Mutations in a minibinder against an Ochrophyta peptidylprolyl isomerase

The target is a peptidylprolyl isomerase from Ochrophyta, possibly one domain of the protein.

Target sequence: MRLRAHSQFFISVLPQSKILILSKHTRTGSKPSPGSNVKAHYTGWLDSFNSDKKFDSSYDRSKPFTFRVGTGQVIKGWDECVLDMKVGEKRQVVIPSNLGYGERGAGGIIPGGATLYFEMELLAIA

Starting binder: DREKEIEEVIELIENNGDDMAEAYKTYYRYLKNGASEEKILRIQQTIAHLAVPFENRLKQLKALL

The two are predicted to dock like this:
Amino acid sequence: MRLRAHSQFFISVLPQSKILILSKHTRTGSKPSPGSNVKAHYTGWLDSFNSDKKFDSSYDRSKPFTFRVGTGQVIKGWDECVLDMKVGEKRQVVIPSNLGYGERGAGGIIPGGATLYFEMELLAIA
Amino acid sequence: DREKEIEEVIELIENNGDDMAEAYKTYYRYLKNGASEEKILRIQQTIAHLAVPFENRLKQLKALL
């Protein structure tokens, strides 16, 4: 299902998942192929975008996160989101728990069933 | 080819470990300095989030060896 909001944002759902894309700053760069190493910045929240209660941010470490996209190194929602992004693109995505940490959660600290709110920026395909 | 894949996964594990080490240094500093419960929870969540790709990469490496 694809939804459009106001002119600065649009809401869409990725074809194979129910990841909501609430905003993006589109670019003309290429999308990564599965198996590519990518560099991305992110900020994650458990409650809402831009809240005081982010749980992690690569910006706070001043270091992009590098991973091999589409290979299961990261949560499925990240793999699906980043495979649909172009280099230079920044998105706000809402990842349902089945594409995140599931009913188990993570480390006893991220609760099971959690919906994840991520702002993702794809910096490079390495 | 398999050897290149192994080397790449090891490098990714090393990078992930550097991030986790930095997060643990922050966590230790927070405990030592009596940081708020909110800061403690957030750094623990950071560590939990970083541990997931670390564990997945270890599994991938073991399957390649």

All structures and changes in binding described here are computed predictions, not laboratory measurements.

1. The H49I/Q60Y mutant scores far below the starting binder. Binder H49, in helix 2, sits among target Y42, F55, D56, W78 and F118 and hydrogen-bonds to Y101, while binder Q60 hydrogen-bonds to target Q73 and the T71 backbone. The mutant has no reliably predicted binding mode, and the two mutations cannot be judged separately.

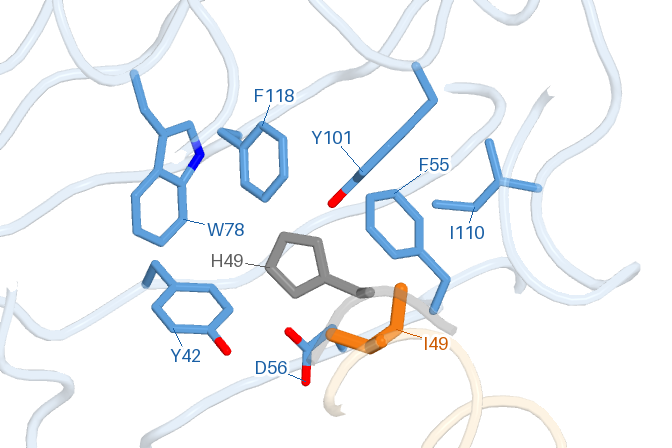
H49I, with the old side chain in gray, the new one in orange and target residues, including Y42, F55, W78 and Y101, in blue. In every panel, a dashed line is a polar contact in that particular model; some don't hold up in repeat predictions, and the text doesn't count them.

2. A63E scores level with the starting binder, which remains the working design. Neither alanine nor glutamate at this helix 2 position makes lasting contact with the target, which probably explains the tolerance.

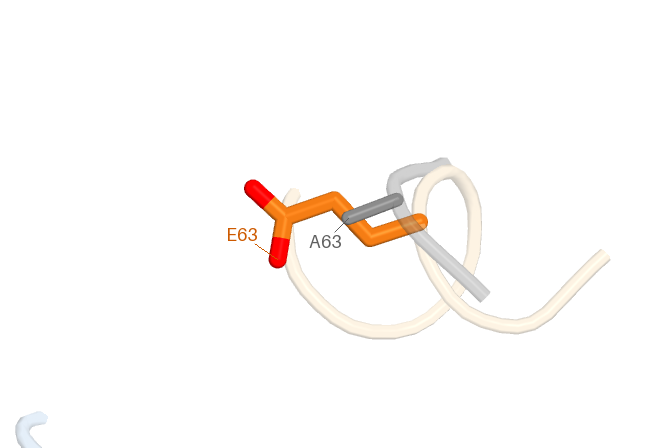
A63E, with no target residue near enough to draw.

3. Together, D18E and T46S score above the working design, and both are carried forward. In helix 1, D18 only grazes target K63, whereas the longer glutamate forms a salt bridge with it. In helix 2, serine keeps threonine's hydrogen bond and packing with target D56 but loses the bond to the F55 backbone. The salt bridge is a plausible source of the gain, although neither mutation is tested alone.

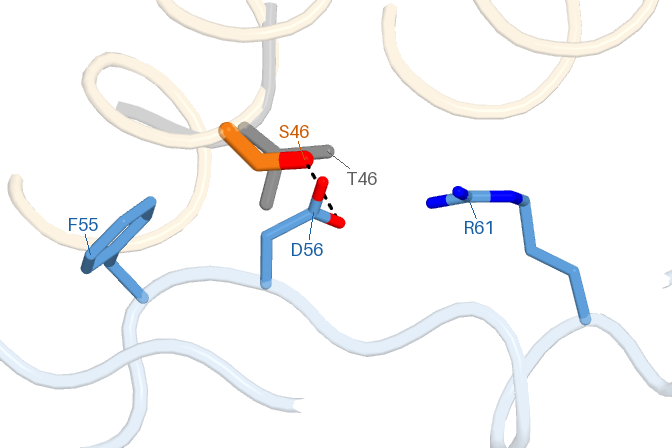
T46S beside target F55, D56 and R61.

4. L12A scores far below the working design. The helix 1 leucine rests against T66 on a target strand, and alanine makes no consistent contact. Losing this nonpolar packing is the likely cost.

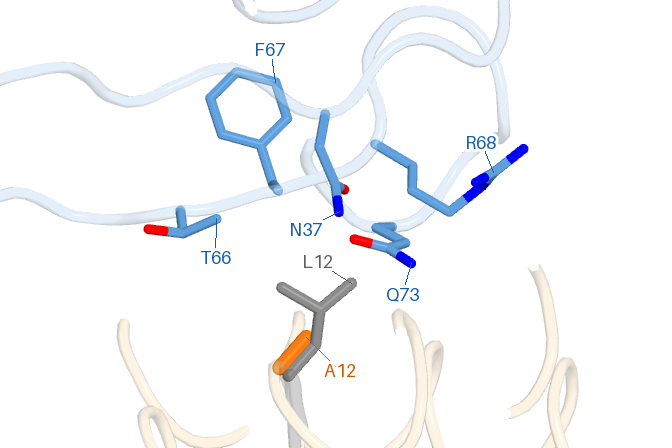
L12A near target T66, F67 and R68.

5. With D19K, the binder scores well below the working design, by a large margin. The helix 1 aspartate forms salt bridges with target R61 and K63. Lysine would put a positive charge beside both, and repulsion may be why the model finds no dependable placement for the mutant.

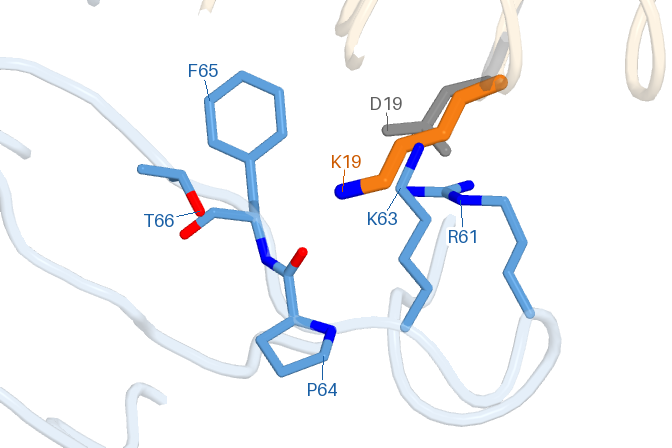
D19K laid onto the earlier design's pose, near target R61 and K63.

6. R42Y combined with Q45K scores below the working design. Binder position 42 gives up target K53 and a hydrogen bond to the D52 backbone, with the tyrosine instead touching D56 and bonding to D60 and the S57 backbone. Binder K45 keeps the glutamine's packing against target F55, I109 and I110 and adds L46, but loses the bond to the I109 backbone. Salt bridges from binder D19 to target R61 and binder E38 to target K53 also disappear. These losses may outweigh the new contacts, but neither mutation can be singled out.

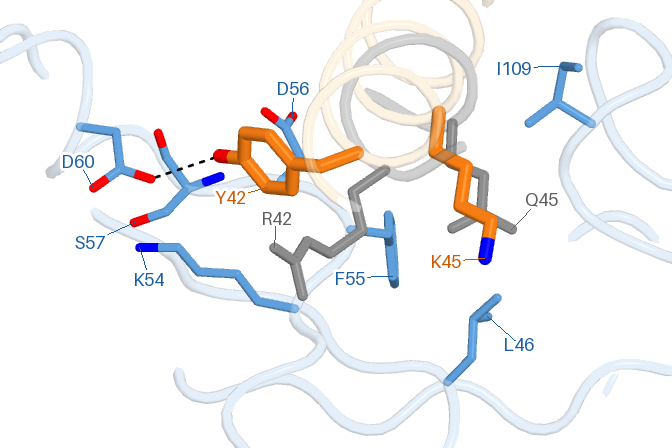
R42Y and Q45K among target K54, F55, D56, D60 and I109.

7. E38L scores about the same as the working design and is not kept. The helix 2 glutamate's salt bridge with target K53 gives way to leucine packing against the same lysine, suggesting that this charge pair is dispensable.

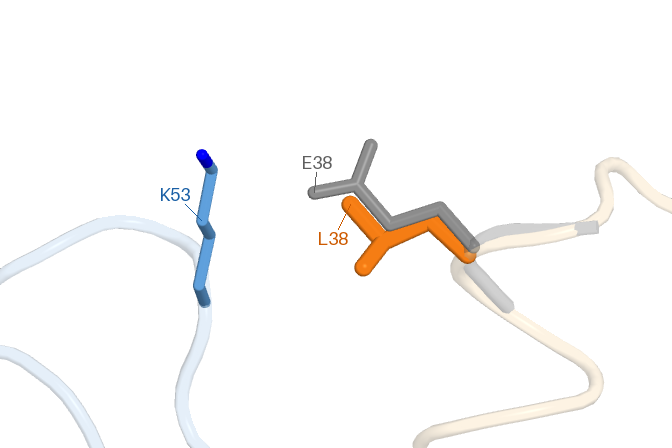
E38L beside target K53.

8. L41M leaves the score essentially unchanged and is set aside. Methionine lies against target I109, which the leucine only brushes, while neighbouring binder R42 loses contacts with target D52 and K54. The extra packing brings no net predicted benefit.

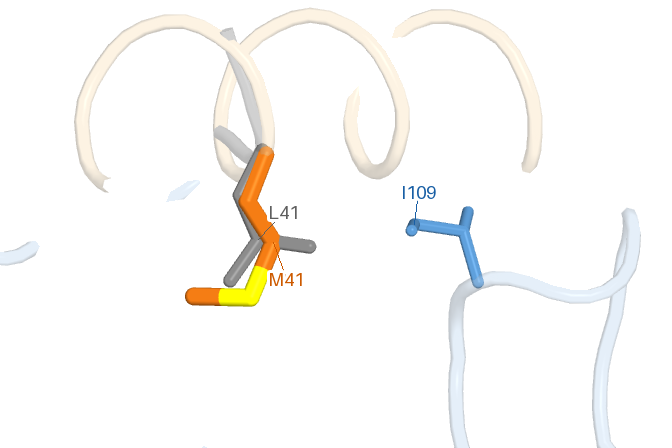
L41M beside target I109.

9. The H49F mutant scores above the working design and replaces it. Phenylalanine keeps the contacts with target Y42, F55, W78 and F118 and gives up the hydrogen bond to Y101. A nonpolar ring appears to suit this aromatic pocket well enough to make that bond unnecessary.

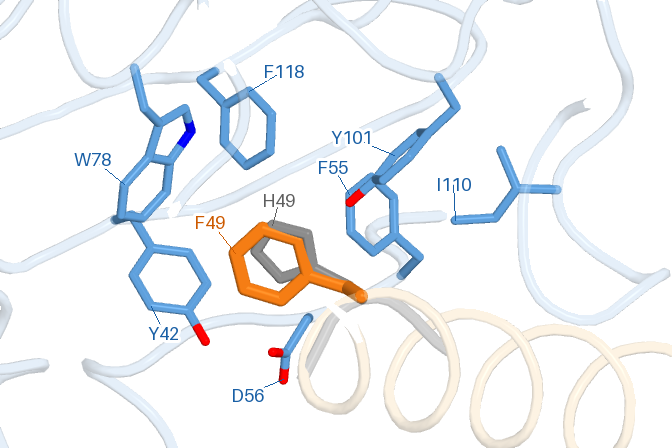
H49F among target Y42, F55, W78, Y101 and F118.

10. L12R with Q45K scores far below the working design. The mutations put positive charges where binder L12 meets target T66 and binder Q45 meets target F55, I109 and I110. Such largely nonpolar contacts may accommodate charge poorly, but the predicted complex is too uncertain to show this, and neither mutation is isolated.

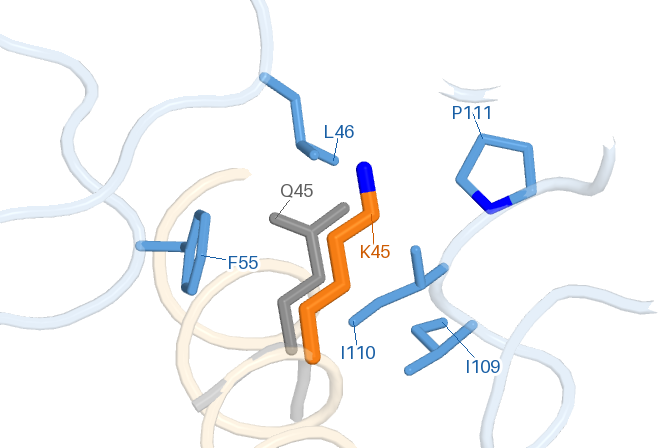
Q45K laid onto the earlier design's pose, near target F55, I109 and I110.

11. R57M scores far above the working design and is carried forward. The helix 2 arginine hydrogen-bonds to target Q73 and the T66 backbone. Methionine loses both bonds, stays against Q73 and gains contact with target F67. Binder L12 now also reaches F67, and binder Q60 adds packing on Q73. A flexible, uncharged side chain seems to let both helices settle around the target phenylalanine.

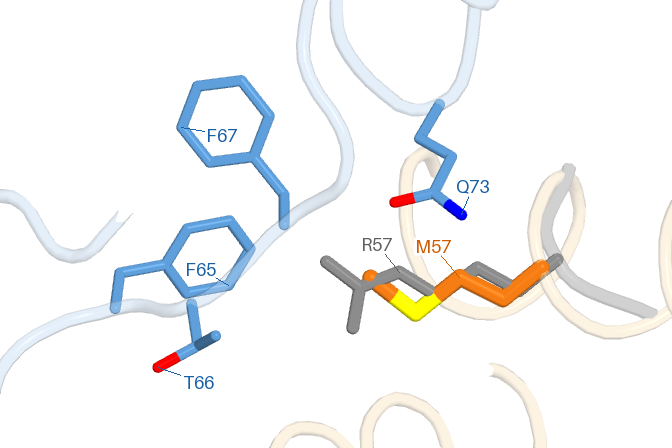
R57M beside target F65, T66, F67 and Q73.

12. For S46L, the result is a score far below that of the working design. Leucine still touches target D56 but cannot hydrogen-bond to it, as both serine and threonine do. Binder L41 also loses contact with target I109, and binder Q45 loses its bond to the I109 backbone. Bulk against an unpartnered carboxylate may unsettle this stretch of helix 2.

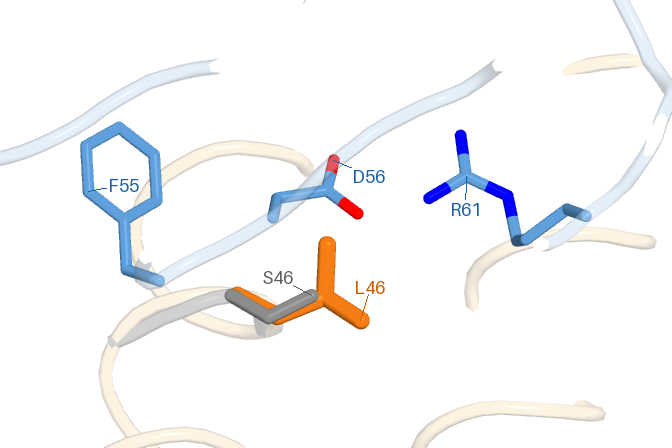
S46L beside target F55, D56 and R61.

13. L12Y scores far below the working design. Tyrosine keeps the leucine's contacts with target T66 and F67, adds R68 and Q73, and hydrogen-bonds to N37. However, binder M57 loses target F67 and binder L41 loses target I109. Taken with L12A, this suggests a site fitted to a medium-sized side chain, where a larger one disturbs its neighbours.

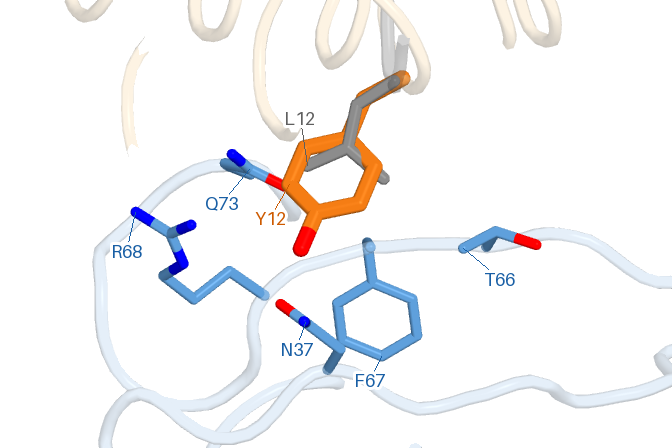
L12Y among target N37, T66, F67, R68 and Q73.

14. The F49L mutant scores below the working design. Leucine retains target Y42, F55 and F118 but does not reach W78. Hydrophobicity alone seems insufficient, and the pocket probably benefits from the length and flat face of a ring.

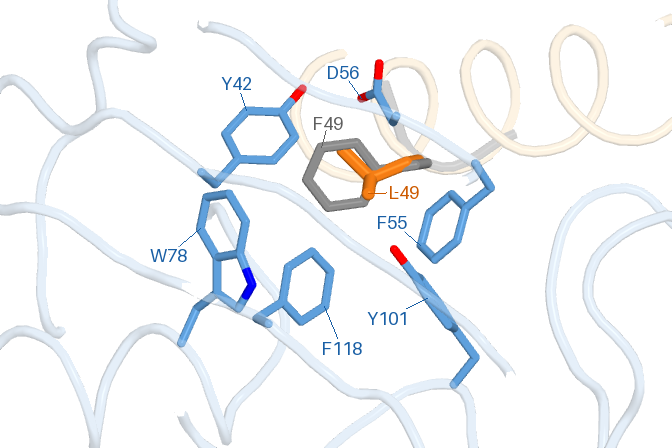
F49L among target Y42, F55, W78 and F118.

15. F49D scores far below the working design. Aspartate hydrogen-bonds to target Y101, as histidine does, but loses the packing with Y42, F55, W78 and F118 and brings its negative charge close to target D56. Binder D19 also loses its salt bridge with target R61. An underfilled pocket and charge repulsion are the likely causes.

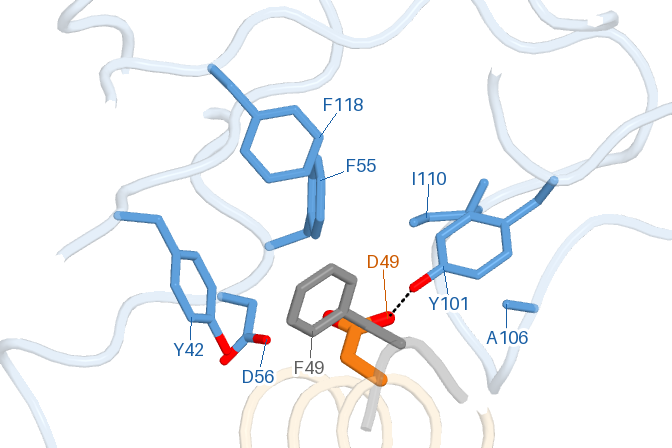
F49D near target Y42, F55, D56 and Y101.

16. Paired, A48I and Q60F score below the working design. Binder I48 adds target I109 to the alanine's contacts with A106 and I110, while binder Q45 loses target I110 and binder V52 loses target Y101. Binder F60 lies against target R68, abandoning the glutamine's hydrogen bonds to Q73 and the T71 backbone. Crowding at position 48, the lost bonds at position 60, or both could be responsible.

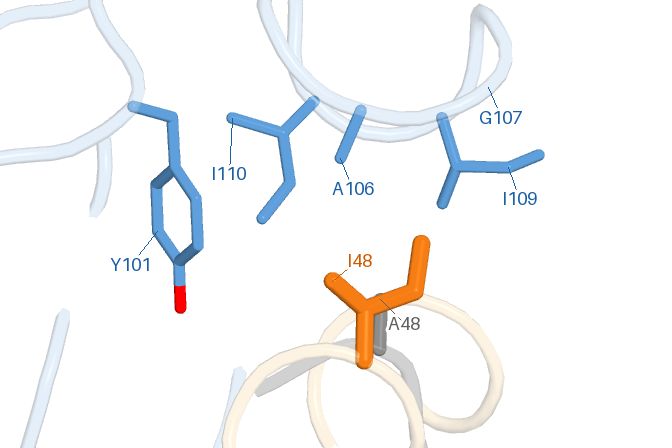
A48I near target Y101, A106, I109 and I110.

The best design overall is the mutant from paragraph 11, carrying D18E, T46S, H49F and R57M. It scores far above the starting binder, and its interface is predicted with confidence.

Final binder: DREKEIEEVIELIENNGEDMAEAYKTYYRYLKNGASEEKILRIQQSIAFLAVPFENMLKQLKALL

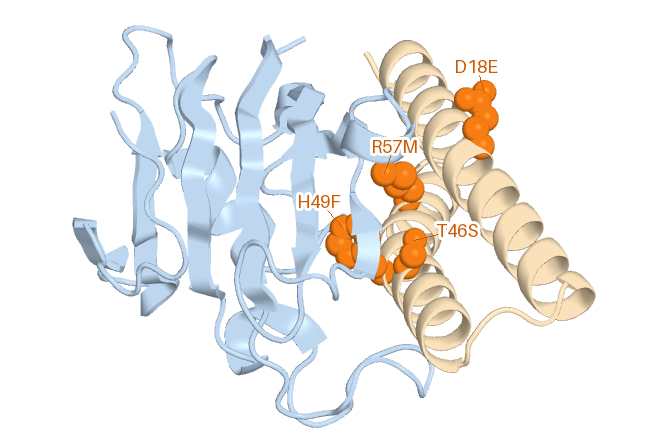
The final complex, with the target in pale blue, the binder in pale orange and the side chains that differ from the start as orange spheres.

The predictions favor a binder that fills two nonpolar sites on this target. The pocket formed by target Y42, F55, W78 and F118 prefers an aromatic ring at binder position 49, with phenylalanine ahead of histidine and leucine, and aspartate far behind. The surface around target F67 favors methionine over arginine at binder position 57, alongside a leucine at position 12 that neither alanine nor tyrosine can replace.

Around these sites, the predictions favor matched polar groups: an acid at binder position 19 facing target R61 and K63, probably helped by glutamate at 18, and a small hydroxyl side chain at binder position 46 for target D56. Positive charge at 19 and hydrophobic bulk at 46 are best avoided. Binder R42, Q45, A48 and Q60 are reasonable to retain, although the evidence comes only from double mutants. Binder positions 38, 41 and 63 tolerate the mutations tried, with no predicted gain.